# Reading a nanobody interface on a DUF3892 protein

The target is a bacterial DUF3892 domain-containing protein, and the sequence used here may be just one domain of it.

Target sequence: MYLERERIVKVRRDNHGRIVEFMTDKGSVYDVEMAKEAITNDLITNAELYKGKDGLMHIKSLNDNTIYSSFDEMEEF

The site combines the target's N-terminal segment, a short strand, a helix and nearby loops. The binder is a nanobody (VHH), whose variable loops are CDR1, CDR2 and CDR3.

Starting nanobody: EVQLVESGGGLVQAGDSLRLSCTASGRTSRRDTVAWFRQAPGKEREFVSVIPMFFKKGDYADSVRGRFSISADSAKNTVYLQMNSLKPEDTAVYYCAVTPKFARKLSGDEDDYDHWGQGTQVTVSS

Co-folded model of the target and the binder:
Amino acid sequence: MYLERERIVKVRRDNHGRIVEFMTDKGSVYDVEMAKEAITNDLITNAELYKGKDGLMHIKSLNDNTIYSSFDEMEEF
Amino acid sequence: EVQLVESGGGLVQAGDSLRLSCTASGRTSRRDTVAWFRQAPGKEREFVSVIPMFFKKGDYADSVRGRFSISADSAKNTVYLQMNSLKPEDTAVYYCAVTPKFARKLSGDEDDYDHWGQGTQVTVSS
């Protein structure tokens, strides 16, 4: 049995502009750590993990040339 | 250690609805996946439904798909099984079980679940 994959469609930011939560097209809401787990487990279609300069894993949107594929362009919730 | 307590079982008539709850306590995790299994008299235990605790959607055995609905309230460490359009064939002891494993591939194999509740009886009369 497999969970359907989900697409991130909205983000929530803190007072410093950092993304703290992600909302999907299926209605799921993930905080940063659970989003990393979901990406690692192949549940998210439009995001990936990368290693930042701090040596820690971070989340970035996948660049696929579609309009609104970037977290910066997404609606906030 | 984690402890699971099922509740909500009872005697109902065919066509009725019933809602089971499974509450987890002790060492719990947001990475937990919870499943419902059932065992009718004289039959092997069978998979019913499964959901990761922090997820909005789960999956179902074909025999209950469209009639049963699973949901999770991670703030309460509780999983619900809403059973609609009950049939005499749904008569069984219902068990919840948990594994500390968050994965896209969900398991219906009872051997993959580490901790089990004691079960709650559901009886559906014709």
């Amino acid at each position: 049995m497999y969970l359907e994959r989900e697409r991130i469609v909205k983000v929530r930011r803190d007072n410093h502009g950092r993304i703290v939560e992600f909302m999907t097209d299926k209605g799921s809401v993930y905080d940063v750590e659970m989003a990393k787990e979901a990406i690692t487990n192949d549940l998210i279609t439009n995001a990936e993990l990368y290693k930042g300069k701090d040596g820690l894993m971070h989340i970035k949107s996948l660049n696929d040339n579609t309009i609104y594929s970037s977290f910066d362009e997404m609606e906030e919730f | 250690e984690v402890q699971l307590v099922e509740s909500g079982g009872g005697l109902v008539q065919a066509g009725d609805s019933l809602r089971l709850s499974c509450t987890a306590s002790g060492r719990t995790s947001r990475r937990d996946t919870v499943a419902w299994f059932r065992q009718a008299p004289g039959k092997e235990r069978e998979f019913v439904s499964v959901i990761p605790m922090f997820f909005k959607k789960g999956d179902y055995a074909d025999s209950v798909r469209g009639r049963f609905s699973i949901s999770a309230d991670s703030a309460k460490n509780t999983v619900y099984l809403q059973m609609n359009s009950l049939k005499p064939e749904d008569t069984a002891v219902y068990y919840c079980a948990v594994t500390p494993k968050f994965a896209r591939k969900l398991s219906g194999d009872e051997d993959d679940y580490d901790h089990w509740g004691q079960g709650t009886q559901v009886t559906v009369s014709s």

Every structure and outcome here is computed, so each verdict rests on a prediction and not on an assay. Numbering runs sequentially along each chain and follows no antibody scheme. Each mutant is compared with the template, meaning the best design so far.

## 1. p.Arg30Gln and p.Lys56Thr

Gain, loss or no change from p.Arg30Gln with p.Lys56Thr?

A predicted loss. In the template, CDR1 Arg30 forms a salt bridge with target Asp31 and rests on Met34, while CDR2 Lys56 lies against target Gly27 and Ser28. The mutant cannot be placed reliably. Both edits shorten a side chain and remove a positive charge, and either could be responsible.

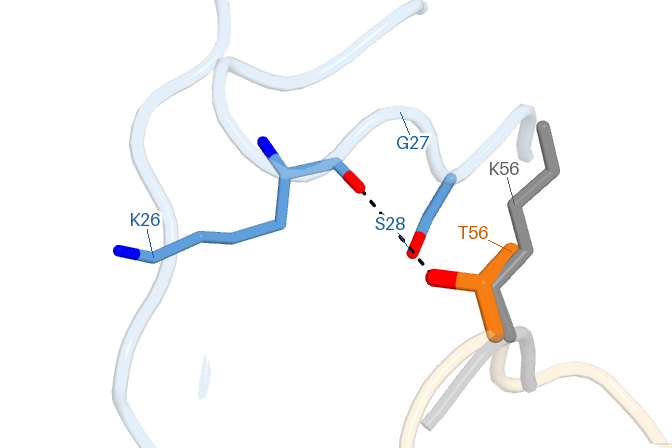
The p.Lys56Thr edit near target Lys26, Gly27 and Ser28, with the old side chain gray, the new one orange and target residues blue. Each close-up shows one of several predicted models, with close polar atoms joined by dashes; the text counts only contacts that most of the models share.

## 2. p.Pro52Phe and p.Phe54Leu

How does the p.Pro52Phe, p.Phe54Leu mutant compare with the template in affinity?

It is predicted to fall short. In the template's CDR2, Pro52 touches target Leu3, and Phe54 covers target Tyr30 and Met34. No trustworthy complex emerges for the mutant. A bulky ring at 52 may crowd the interface, or leucine may cover less surface at 54.

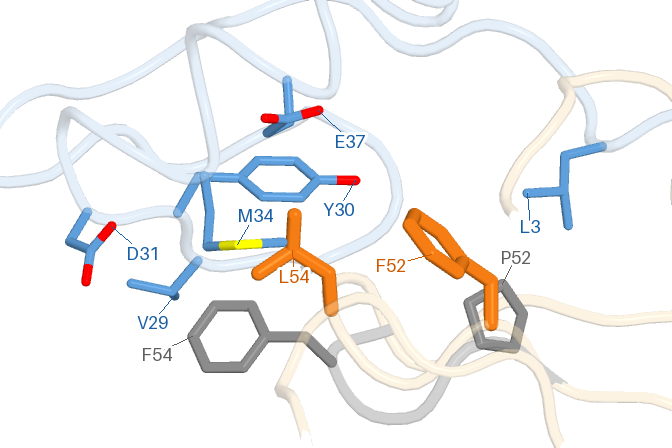
The p.Phe54Leu and p.Pro52Phe edits with target Leu3, Tyr30 and Met34.

## 3. p.Asp59Asn and p.Gly108Thr

Does binding get worse or better with p.Asp59Asn and p.Gly108Thr?

Better, by prediction, and this mutant becomes the template. CDR2 Asn59 keeps aspartate's contact with target Met1 and adds a hydrogen bond to the Tyr2 backbone. In CDR3, Thr108 packs against target Met1, which glycine only grazes. An amide can donate hydrogen bonds where a carboxylate cannot, and threonine offers more surface than glycine, so either edit may help.

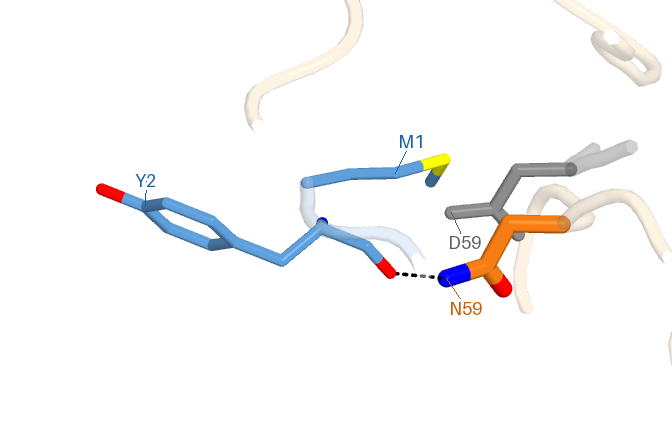
The p.Asp59Asn edit beside target Met1 and Tyr2.

## 4. p.Pro52Val and p.Phe55His

Would p.Pro52Val with p.Phe55His tighten or loosen the grip on the target?

Loosen it, as modelled. The template's Pro52 meets target Leu3, and its Phe55 sits among target Leu3, Glu6, Tyr30 and Leu43. Histidine is smaller and more polar than phenylalanine, and valine lacks proline's backbone constraint. Without a dependable structure, the contacts cannot show which change matters.

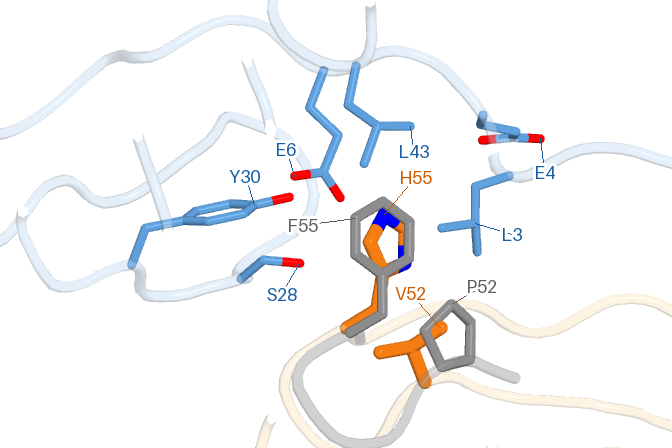
The p.Phe55His and p.Pro52Val edits with target Leu3, Glu6, Tyr30 and Leu43.

## 5. p.Pro52Val and p.Lys57Arg

Gain, loss or no change from p.Pro52Val with p.Lys57Arg?

A predicted gain, and both edits carry forward. Val52 touches target Leu3 as proline does. Where Lys57 leans on target Lys26, Arg57 hydrogen-bonds to the target's Glu4 backbone and lies against Glu6, forming a salt bridge. Arginine's broad, charged tip suits this double role and plausibly helps, though it is not tested alone.

Elsewhere, binder Phe54 and Phe55 gain contacts on the target helix. Binder Arg30 lets go of target Asp31 and Met34, and binder Arg31 stops packing against target Glu37.

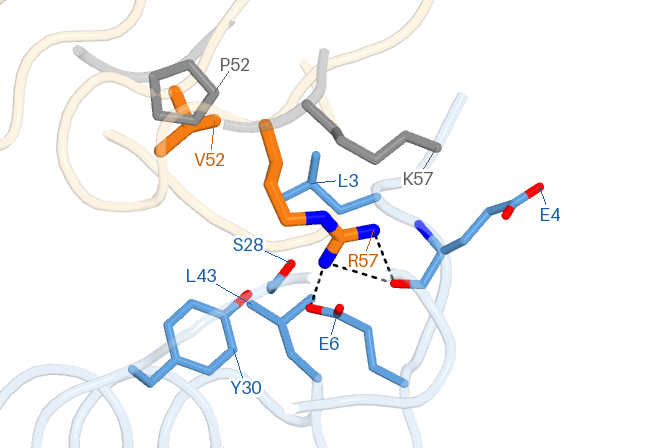
The p.Lys57Arg and p.Pro52Val edits with target Leu3, Glu4 and Glu6.

## 6. p.Asn59Tyr and p.Arg104Lys

How does affinity with p.Asn59Tyr and p.Arg104Lys compare with the template's?

It is computed to be lower. Tyr59 spreads across target Met1, Tyr2 and Leu3 but gives up asparagine's hydrogen bond. CDR3 Lys104 keeps the main-chain pairing with target Leu3 and gains a salt bridge to Asp42. However, it loses arginine's packing on target Tyr2 and its side-chain bond to the Leu3 backbone.

Binder Phe54 and Phe55 also shed their new helix contacts. Together, the losses seem to outweigh the gains, which include binder Arg30's restored salt bridge.

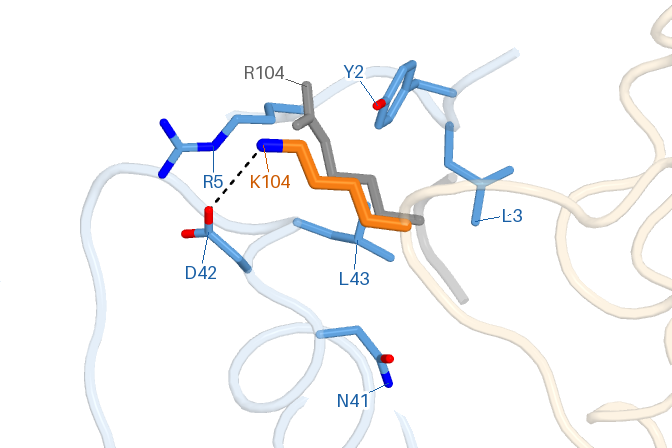
The p.Arg104Lys edit among target Tyr2, Leu3, Arg5 and Asp42.

## 7. p.Phe54Tyr, p.Phe55His and p.Thr108Ala

Is binding worse or better with p.Phe54Tyr, p.Phe55His and p.Thr108Ala?

Far better, in the prediction, and all three edits enter the template. Phe54 touches target Met34 and Glu37, whereas Tyr54 lies on target Tyr30 and Met34 and hydrogen-bonds to the backbone of Val29 and Asp31. His55 keeps target Tyr30 but leaves Glu37, Ala38 and Leu43. Ala108 loses threonine's steady contact with target Met1.

Binder Arg30 regains target Asp31, and both CDR1 arginines reach target Met34, while binder Asn59 loses its hydrogen bond. The tyrosine hydroxyl anchoring CDR2 to the strand is an attractive explanation, but the edits are not separated. Val52 and His55, unfavorable together in mutant 4, now coexist, so their surroundings appear to matter.

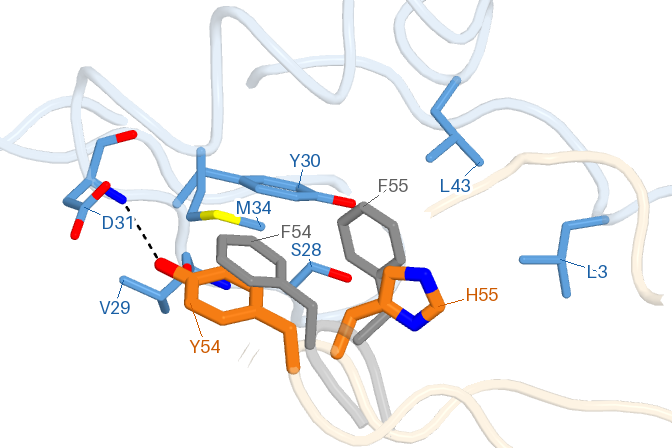
The p.Phe55His and p.Phe54Tyr edits with target Val29, Tyr30, Asp31 and Met34.

## 8. p.Arg57Lys and p.Asn59Asp

Would p.Arg57Lys with p.Asn59Asp tighten or loosen the grip?

Loosen it greatly, by prediction. The template's Arg57 bonds to target Glu6 and the Glu4 backbone while touching Leu3 and Lys26. Its Asn59 rests on target Met1. Restoring the starting residues leaves no convincing bound arrangement. Lysine keeps the charge but may miss arginine's hydrogen-bond geometry, and a negative charge at 59 could add a cost.

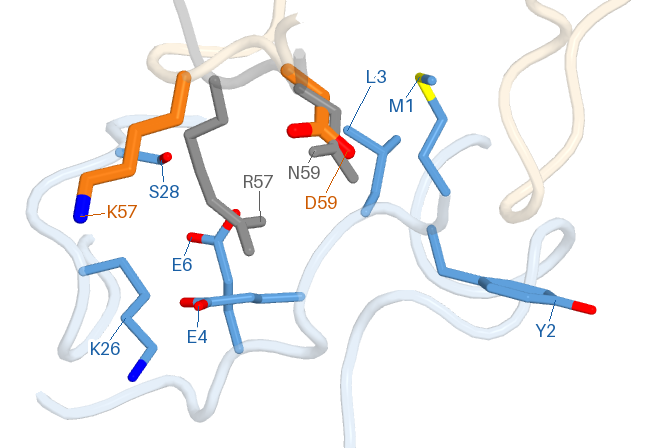
The p.Arg57Lys and p.Asn59Asp edits with target Met1, Glu4, Glu6 and Lys26.

## 9. p.Tyr54Phe, p.Arg57Lys and p.Asn59Asp

Gain, loss or no change from p.Tyr54Phe, p.Arg57Lys and p.Asn59Asp?

A large predicted loss. Beyond the previous pair of edits, this mutant removes the hydroxyl through which Tyr54 bonds to target Val29 and Asp31. Its placement is uncertain. Because that pair already does badly, the result says little about the hydroxyl itself.

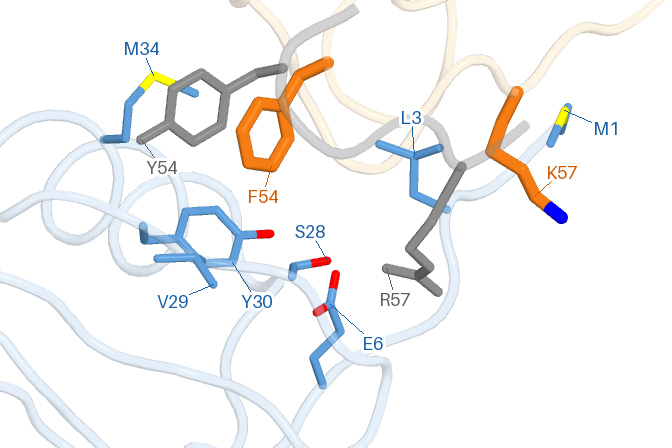
The p.Tyr54Phe and p.Arg57Lys edits with target Glu6, Val29, Tyr30 and Met34.

## 10. p.Tyr54Trp and p.Lys105Tyr

How does the p.Tyr54Trp, p.Lys105Tyr mutant measure up to the template?

Its predicted affinity falls far short. Trp54 still covers target Tyr30 and Met34 and bonds to the Val29 backbone, but the bond to Asp31 is gone. CDR3 Tyr105 keeps lysine's contact with target Tyr2 and adds Met1. Tryptophan's ring NH can only donate a hydrogen bond, whereas a hydroxyl can also accept one. That may matter, as may the charge lost at 105.

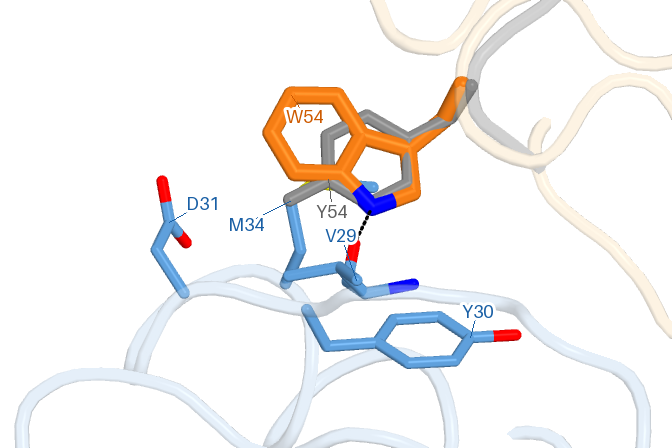
The p.Tyr54Trp edit beside target Val29, Tyr30, Asp31 and Met34.

## 11. p.Arg57Lys and p.Arg104Met

Do p.Arg57Lys and p.Arg104Met make binding worse or better?

Much worse, as computed. The template's Arg104 lies along target Tyr2, Leu3, Arg5 and Leu43, bonding to the Leu3 backbone and pairing with Asp42. Methionine offers a long nonpolar chain without that charged tip, and Lys57 may weaken the links to target Glu4 and Glu6. Both ideas are inferences, since the mutant has no reliable pose.

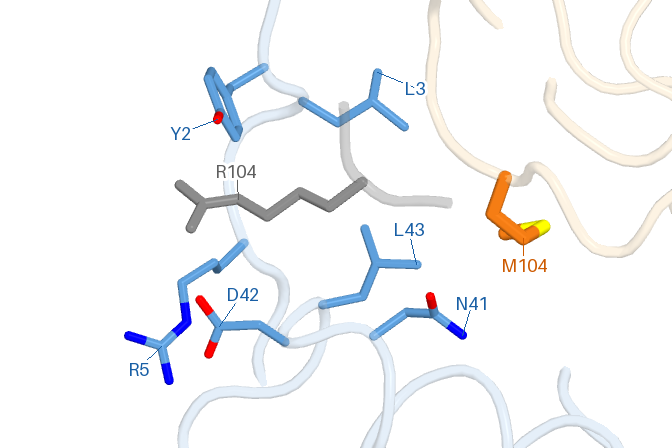
The p.Arg104Met edit among target Leu3, Arg5, Asp42 and Leu43.

## 12. p.Arg31Leu and p.His55Leu

Would the grip tighten or loosen with p.Arg31Leu and p.His55Leu?

It is expected to loosen sharply. Leu31 preserves packing against target Met34 and Glu37 but cannot make arginine's salt bridges to Glu33 and Glu37. Leu55 touches target Tyr30, as histidine does. Binder Phe102 also loses its contact with target Met34 and its backbone hydrogen bond to Asn41. Lost charge pairing with the acidic helix is a likely contributor, though the edit at 55 may share the blame.

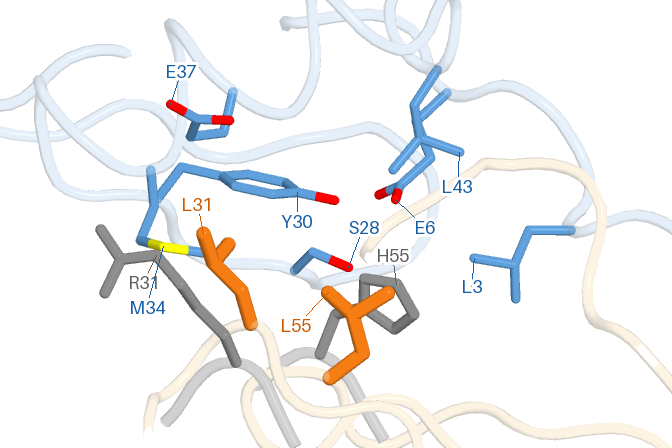
The p.Arg31Leu and p.His55Leu edits with target Tyr30, Met34 and Glu37.

## 13. p.Gly58Trp and p.Leu106Arg

Gain, loss or no change from p.Gly58Trp with p.Leu106Arg?

A large computed loss. The template's Gly58 in CDR2 only brushes target Leu3. Its Leu106 in CDR3 packs against that same leucine and pairs backbones with target Met1. The mutant cannot be positioned with confidence. Tryptophan may crowd or distort CDR2, and arginine brings a charge to a nonpolar contact.

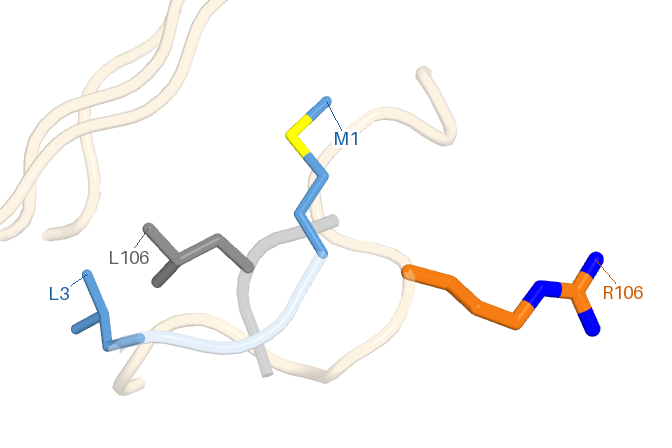
The p.Leu106Arg edit beside target Met1 and Leu3.

## 14. p.Arg57Lys, p.Ala103Val and p.Arg104Ile

How does a mutant with p.Arg57Lys, p.Ala103Val and p.Arg104Ile compare with the template?

It trails far behind in predicted affinity. The template's Ala103 makes only glancing contact with target Leu3 and Asn41, while Arg57 and Arg104 form salt bridges to target Glu6 and Asp42, respectively. The new contacts are uncertain. Isoleucine cannot supply arginine's side-chain bonds, and adjacent branched residues might strain CDR3, but the edit at 57 could also account for the loss.

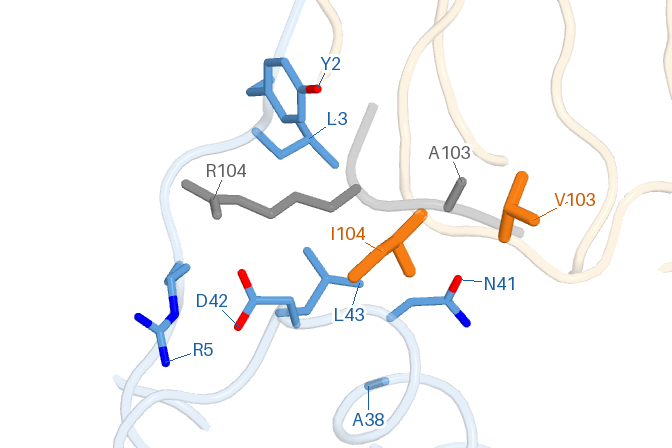
The p.Arg104Ile and p.Ala103Val edits with target Leu3, Asn41 and Asp42.

## 15. p.Tyr54Leu and p.Asn59Lys

Does binding get worse or better with p.Tyr54Leu and p.Asn59Lys?

Far worse, according to the prediction. Leucine lacks both the ring that Tyr54 sets against target Tyr30 and Met34 and the hydroxyl that reaches the strand. Lys59 puts a long, charged chain where asparagine touches target Met1. No credible complex is available to tell these possible costs apart.

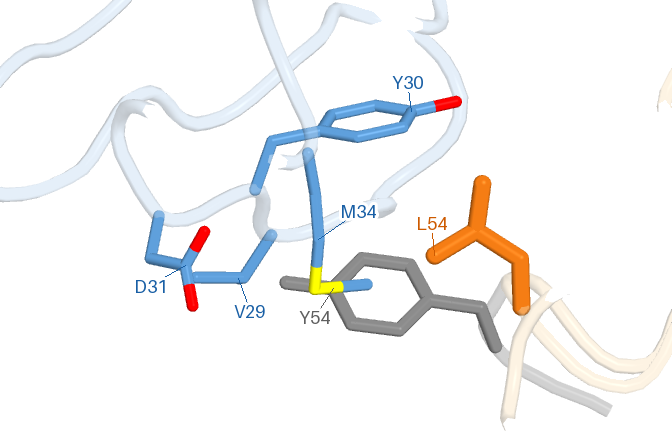
The p.Tyr54Leu edit beside target Val29, Tyr30, Asp31 and Met34.

## 16. p.His55Thr and p.Arg57Gln

Would p.His55Thr with p.Arg57Gln tighten or loosen the hold on the target?

Loosen it greatly, as modelled. Thr55 merely skims target Tyr30, against which histidine packs. Gln57 keeps the hydrogen bond to the target's Glu4 backbone, but its link to Glu6 is a hydrogen bond in place of a salt bridge. The result suggests that the ring at 55, the charge at 57 or both are valuable.

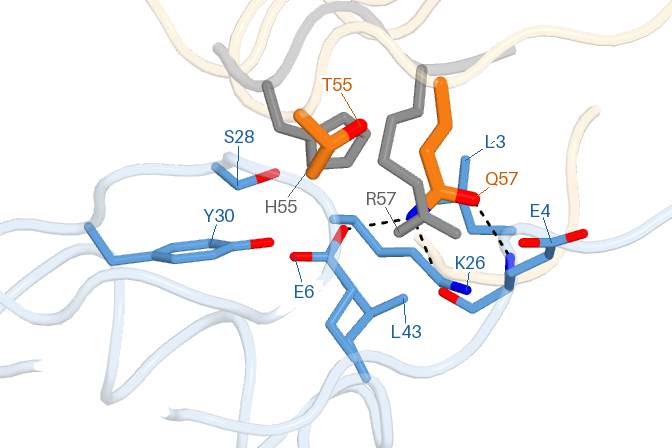
The p.Arg57Gln and p.His55Thr edits with target Glu4, Glu6 and Tyr30.

## 17. p.Tyr54Met and p.Arg57Tyr

Gain, loss or no change from p.Tyr54Met with p.Arg57Tyr?

A large predicted loss. Methionine cannot reproduce Tyr54's hydrogen bonds to the target strand, and tyrosine cannot replace Arg57's salt bridge to target Glu6. CDR2 probably loses both polar anchors, although the mutant's structure is too uncertain to confirm this.

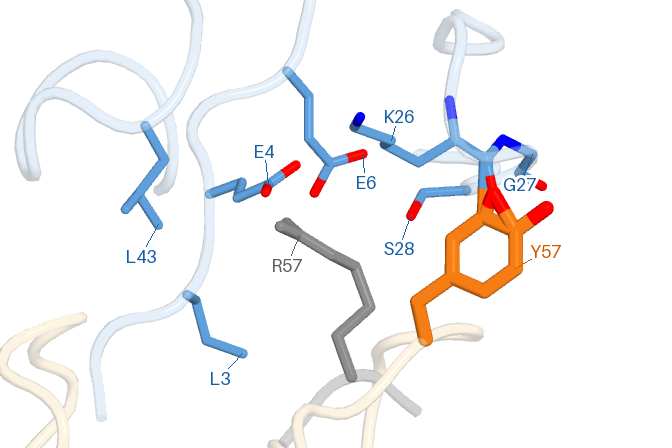
The p.Arg57Tyr edit near target Leu3, Glu4, Glu6 and Lys26.

## The best design

Mutant 7 is the overall best, with far better predicted binding than the starting nanobody. Relative to the start, it carries p.Pro52Val, p.Phe54Tyr, p.Phe55His, p.Lys57Arg, p.Asp59Asn and p.Gly108Ala.

Final nanobody: EVQLVESGGGLVQAGDSLRLSCTASGRTSRRDTVAWFRQAPGKEREFVSVIVMYHKRGNYADSVRGRFSISADSAKNTVYLQMNSLKPEDTAVYYCAVTPKFARKLSADEDDYDHWGQGTQVTVSS

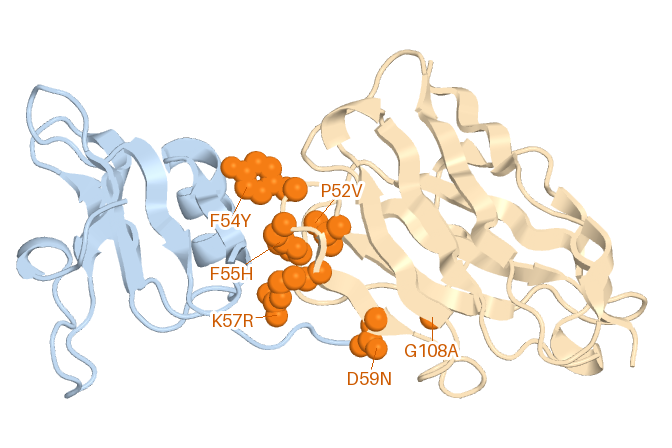
The whole final complex, with the target pale blue, the binder pale orange and side chains that differ from the start as orange spheres.

## What this target wants from a binder

The predictions favor side chains that pack against the target while also hydrogen-bonding to its backbone. Every mutant combines edits, so the preferences at single positions are inferred.

In CDR2, the favored residues are tyrosine at 54 for the target's Val29 to Asp31 strand, and arginine at 57 for target Glu4 and Glu6. Alongside these, histidine at 55 suits target Tyr30, and neutral asparagine at 59 suits target Met1.

In CDR3, the predictions favor arginine at 104 for target Leu3 and Asp42, and a nonpolar residue such as leucine at 106. Binder Phe102 covers the target helix, though no edit tests it. In CDR1, positive charge, particularly at 31, complements that helix's glutamates.

The predictions disfavor combinations that replace binder Arg57 or Arg104, even with lysine, or that exchange Tyr54 for a residue without its hydroxyl. They also argue against stripping the charge from position 31, or bringing bulk at 58 and charge at 106 up against target Leu3.